User: The target is a bacterial SoxZ domain-containing protein: MKIRVPSSIKKGEEFQVRALVVHPMEIISRDKAGKMIEKNYNFVHTVSAAFNGKEIMRGEMTQSISANPTISFPMVAAEPGKLVITFEDTTGAKHSGSVDIKF

The starting nanobody is: QVQLVESGGGLVQAGGSLRLSCAASGFSISSVDPAWFRRAPGKEREFVAAIRWRGGTTFYTDSVKGRFTISRDHAKNTVSLQMNSLRPEDTAVYYCAAVSILGDSGGSYIAFYWGQGTRVTVSA

Predicted complex (target, then binder):
Amino acid sequence: MKIRVPSSIKKGEEFQVRALVVHPMEIISRDKAGKMIEKNYNFVHTVSAAFNGKEIMRGEMTQSISANPTISFPMVAAEPGKLVITFEDTTGAKHSGSVDIKF
Amino acid sequence: QVQLVESGGGLVQAGGSLRLSCAASGFSISSVDPAWFRRAPGKEREFVAAIRWRGGTTFYTDSVKGRFTISRDHAKNTVSLQMNSLRPEDTAVYYCAAVSILGDSGGSYIAFYWGQGTRVTVSA
Repeated sequence: MKIRVPSSIKKGEEFQVRALVVHPMEIISRDKAGKMIEKNYNFVHTVSAAFNGKEIMRGEMTQSISANPTISFPMVAAEPGKLVITFEDTTGAKHSGSVDIKF
Repeated sequence: QVQLVESGGGLVQAGGSLRLSCAASGFSISSVDPAWFRRAPGKEREFVAAIRWRGGTTFYTDSVKGRFTISRDHAKNTVSLQMNSLRPEDTAVYYCAAVSILGDSGGSYIAFYWGQGTRVTVSA
């Protein structure tokens, strides 16, 4: 996982967080009636961010997202700390990374 | 803290109109692509409409096309949903969301901030 934040972050000012997870994003196949026909699908459906242990963002993804998804979201920090981003896929696996927020 | 706050919900007769509004707190709504979702009683939350803040391209679920209009207000930094020709099946809690629209078709997105919702009831 790669997480990028600006090199200069100011207390109380909005900044963009960008994260990329390496993941195949294998989608569900469906028949003409819309019924699922593949049992071995694997895609990231949820992303969350925690700052200093507190959840600040929980995102939901559509199934049509390509492999190695990238997200970008605005954030504000009132203090320095550790940002942890976690992607969860349909197999129940969690893919986590972290970055330090410094002023 | 970042927040999305909806307003404008209520009770309306079938065929009537309502206008929902959404404002961001803690971030500029221009930093995201705003969207509306809804949850009807006993159903999953579903996509209704989205707008790319840059350029103003709009996306709608089929059941609301021609009746609902999503719009942005650069001066107030808000997004609105004008709902016309309302039907009882439009009854739901409507949620403002901050999304990132991926790709050109509008079918791929990540919804990462949510409002608390505003209730819309359409009586027969």

How does it sit on the target?

Advisor: All structures and outcomes here are computed, so experiments might show something different. Numbering is sequential along each chain, not by an antibody scheme.

The binder's CDR3 runs alongside a target strand, with Y109 and A111 pairing backbone to backbone with target T62 and E60. Binder I110, F112 and Y113 cover a hydrophobic surface that includes target M57, M61, I71, F73 and P74. CDR1 meets target E14 and P74, and framework R45 forms a salt bridge with target E60.

User: Binder S108 hydrogen-bonds to the backbone and side chain of target S64. What does S108Q do?

Advisor: The prediction is about level, so serine stays. Glutamine keeps only the bond to the backbone, suggesting that the side-chain bond is dispensable.

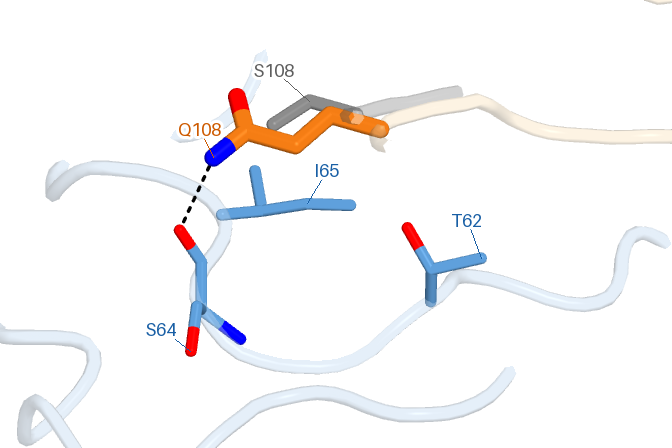
S108Q near target T62, S64 and I65, with the old side chain gray, the new one orange and target residues blue. These views use one predicted model apiece and draw its polar contacts as dashes; only those that persist from model to model count as bonds in the text.

User: W53 in CDR2 has no steady contact with the target. How does W53R fare?

Advisor: It comes out ahead and becomes the working design. Arginine only grazes target Q16 and S72, though a flexible, charged side chain may suit these polar neighbors better than a bulky ring.

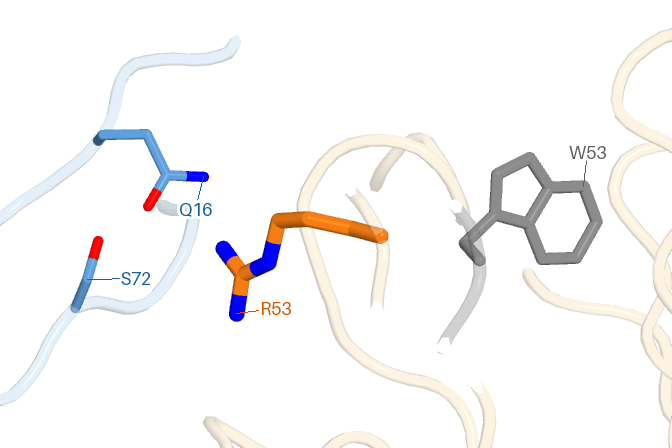
W53R beside target Q16 and S72.

User: Binder Y109 rests against target T62 and bonds to it through its own backbone. What about Y109I?

Advisor: That falls far behind. The backbone bonds survive, but the packing goes, as do hydrogen bonds from binder G107 and S108 to target S64. Isoleucine branches close to the backbone and may distort the loop.

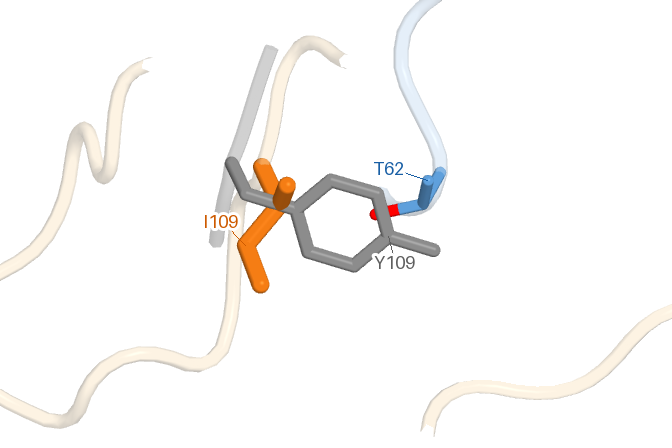
Y109I beside target T62.

User: And Y109R, at the same contact with target T62?

Advisor: It comes out about even, and tyrosine stays. Arginine merely brushes target E60, M61 and T62, and binder R45 loses its salt bridge. The contacts don't explain why this is tolerated.

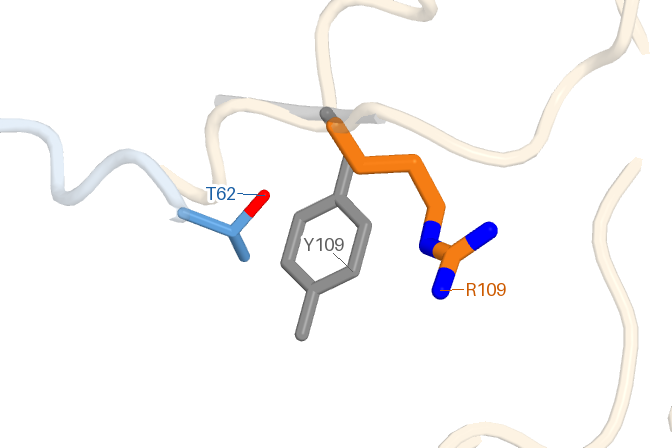
Y109R beside target T62.

User: L102 in CDR3 leans on target I65. What happens with L102V?

Advisor: The prediction puts it ahead, so it joins W53R in the working design. Valine makes only glancing contact with target T70, but binder R53 now hydrogen-bonds to target Q16 and the S72 backbone. The smaller side chain may let the loops settle differently.

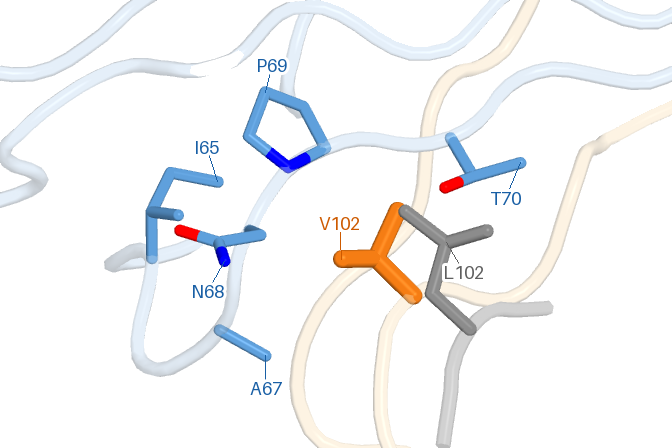
L102V among target I65, A67, N68, P69 and T70.

User: Binder S108 now touches target I65 and bonds to the S64 backbone. How does a round with S108N go?

Advisor: It comes out behind. Asparagine adds a hydrogen bond to target T62, but binder R53 lets go of target Q16 and S72. The local gain may come at the expense of fit elsewhere.

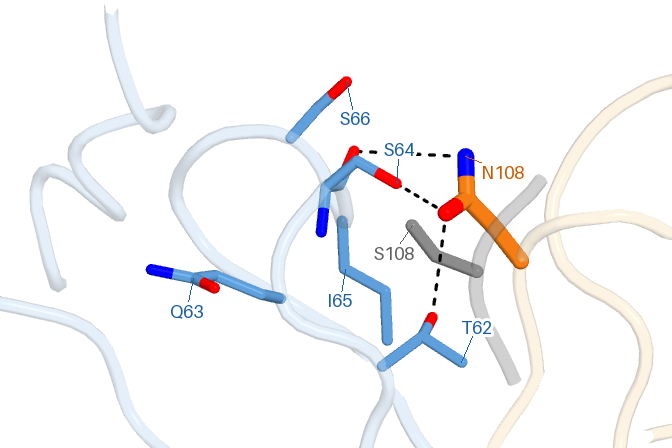
S108N along target residues T62 to S66.

User: Binder F112 lies against target M57, F73 and P74. What does F112D do?

Advisor: It lands far behind, and the binder cannot be placed with confidence. Burying a charge against this hydrophobic patch is probably costly.

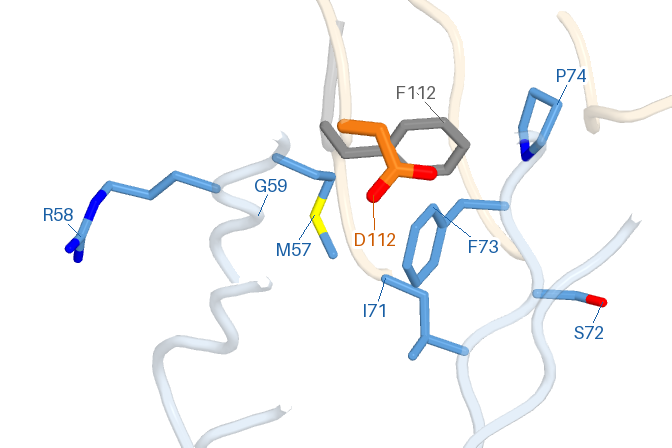
F112D laid onto the earlier design's pose, near target M57, F73 and P74.

User: And F112L, against the same patch?

Advisor: This also comes out far behind, with no reliable placement to read contacts from. Hydrophobic character alone appears insufficient here.

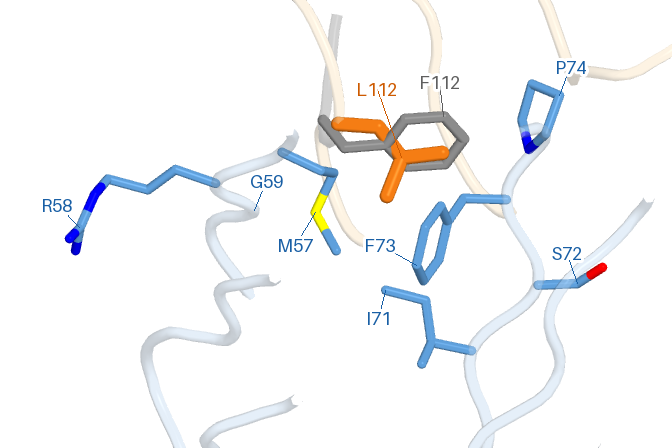
F112L near target M57, F73 and P74.

User: Binder S100 touches target I71 and hydrogen-bonds to the S72 backbone. What about S100G?

Advisor: The prediction leaves it far behind. Glycine has no steady target contact, and binder R53 loses its bonds too. Removing the side chain probably costs an anchor and loosens the loop.

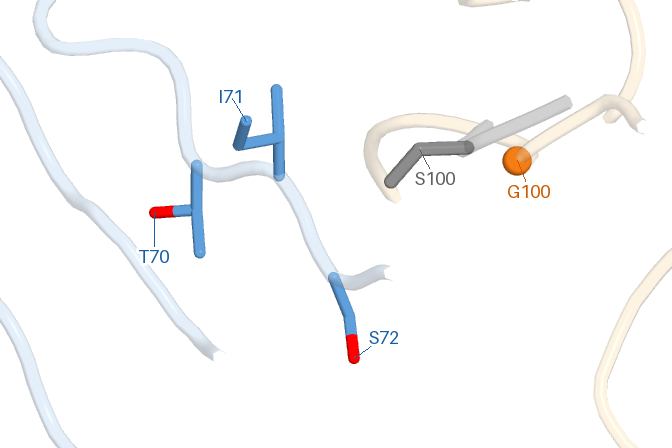
S100G beside target T70, I71 and S72.

User: Binder G107 just skims target Q63. How does G107Y compare?

Advisor: It finishes roughly level, so glycine stays. Tyrosine finds no lasting partner on the target, which may be why its bulk matters little.

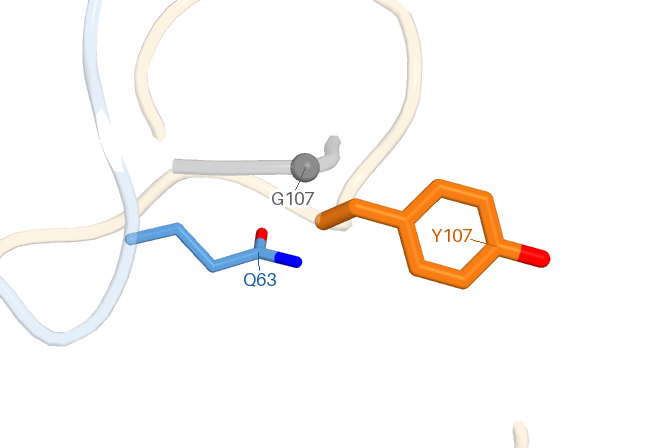
G107Y near target Q63.

User: Back at binder F112, on target M57, F73 and P74, what does F112Y do?

Advisor: Tyrosine comes out behind. Its ring meets the same residues, but binder R53 loses its hold on target Q16 and S72. The added hydroxyl may fit the nonpolar patch poorly and shift the binder.

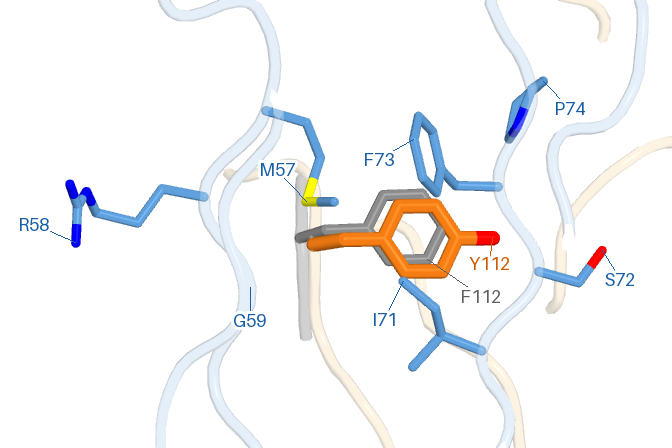
F112Y against target M57, F73 and P74.

User: And F112V, in place of that same ring?

Advisor: This replacement ends up behind as well. Valine reaches target M57 and F73 but misses P74, and binder R53 again loses its bonds. The patch seems to prefer a flat, nonpolar ring, though the contacts don't explain why valine suffers less than leucine.

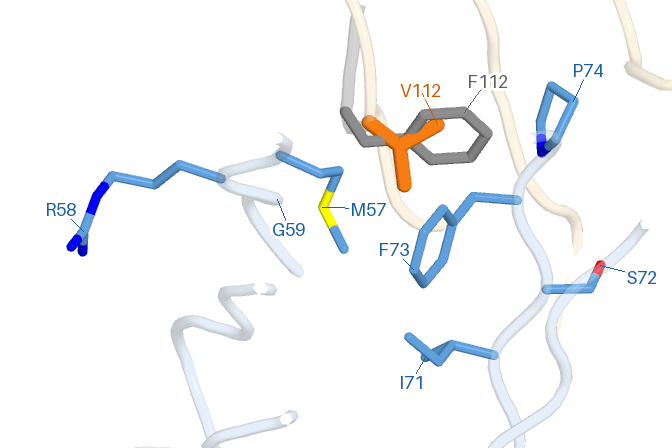
F112V near target M57, F73 and P74.

User: Binder R53 bonds to target Q16 and the S72 backbone. What happens with R53Y?

Advisor: It drops far behind. Tyrosine makes no steady contact, and binder S100 also parts from target I71 and S72. As with the original tryptophan, an aromatic side chain seems less suited to this polar spot than arginine.

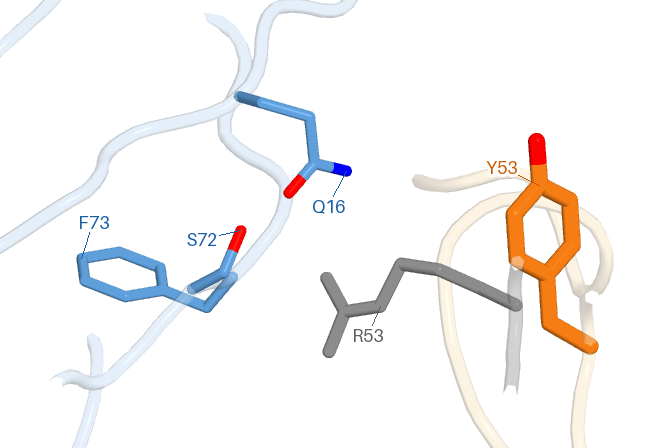
R53Y near target Q16, S72 and F73.

User: What about S100Q, where the binder's serine meets target I71 and the S72 backbone?

Advisor: Glutamine comes out ahead and enters the working design. It hydrogen-bonds to the backbone of both target T70 and S72 while staying against I71. Its longer amide side chain probably spans this strand edge better, although binder R53 gives up its hydrogen bonds.

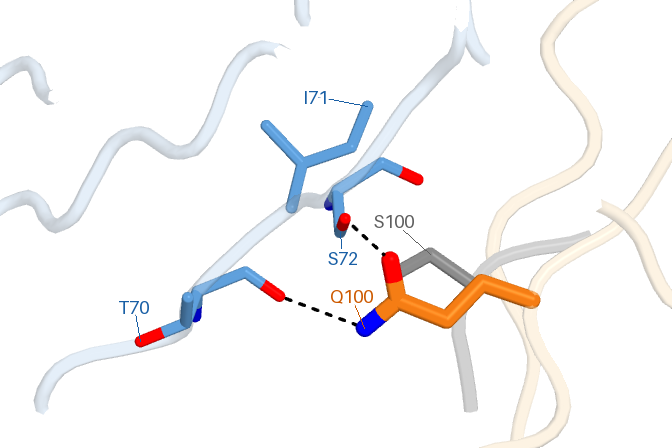
S100Q beside target T70, I71 and S72.

User: F27 in CDR1 sits against target E14 and P74. How does F27D fare?

Advisor: It is far behind in the prediction. Aspartate still touches both, but brings a negative charge close to target E14, and binder F112 and Y113 lose interactions with target P74. Repulsion and the loss of the ring may both contribute.

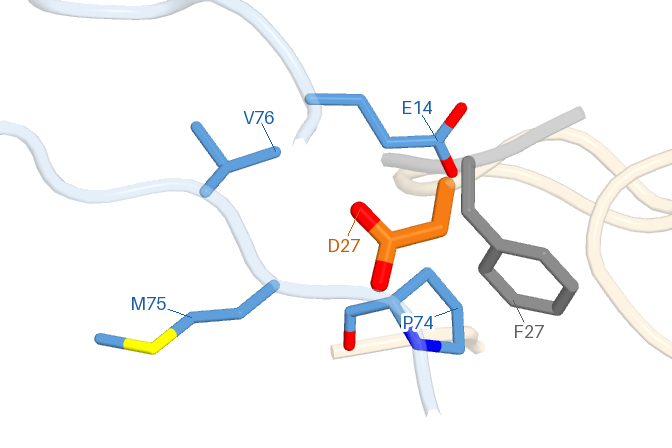
F27D near target E14, P74, M75 and V76.

User: Binder Y109 still rests on and bonds to target T62. What does Y109I do in the current working design?

Advisor: It comes out far behind again. This time isoleucine keeps both the backbone bonds and the packing, so the contacts don't account for the result.

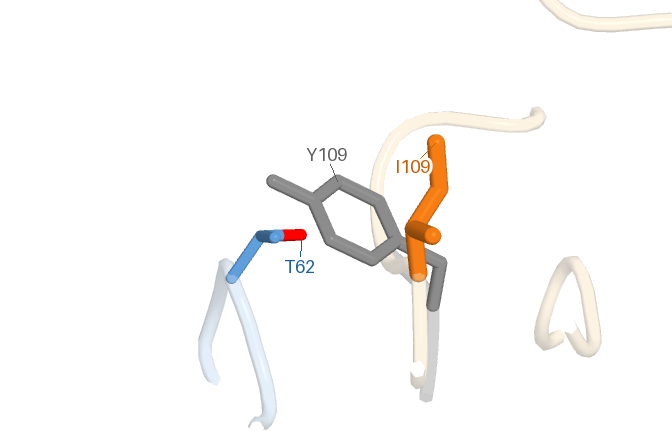
Y109I next to target T62.

User: Which design is best overall?

Advisor: W53R+S100Q+L102V, which comes out far ahead of the start and has a confidently predicted interface. Its sequence is: QVQLVESGGGLVQAGGSLRLSCAASGFSISSVDPAWFRRAPGKEREFVAAIRRRGGTTFYTDSVKGRFTISRDHAKNTVSLQMNSLRPEDTAVYYCAAVQIVGDSGGSYIAFYWGQGTRVTVSA

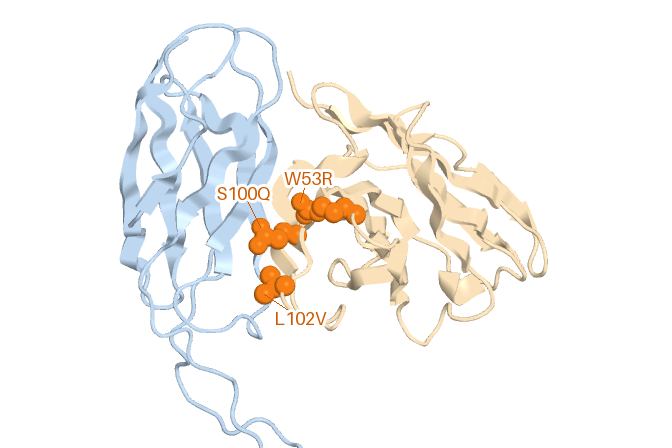
The final complex, with the target pale blue, the binder pale orange and the side chains of W53R+S100Q+L102V as orange spheres.

User: What does this target want from a binder?

Advisor: The predictions favor a CDR3 that pairs its backbone with target E60 and T62 and covers the neighboring hydrophobic surface with I110, F112 and Y113. Phenylalanine at binder position 112 beats every alternative tried against target M57, F73 and P74.

They also favor a long hydrogen-bonding side chain, glutamine, at binder position 100 to reach the backbone of target T70 and S72, and a compact valine at 102. Arginine is preferred over aromatics at binder position 53, although its hydrogen bonds do not persist in the final design.

In the binder, they disfavor aspartate at 27 or 112, glycine at 100, asparagine at 108 and isoleucine at 109. An added hydrogen bond is best judged together with what the rest of the predicted interface gives up.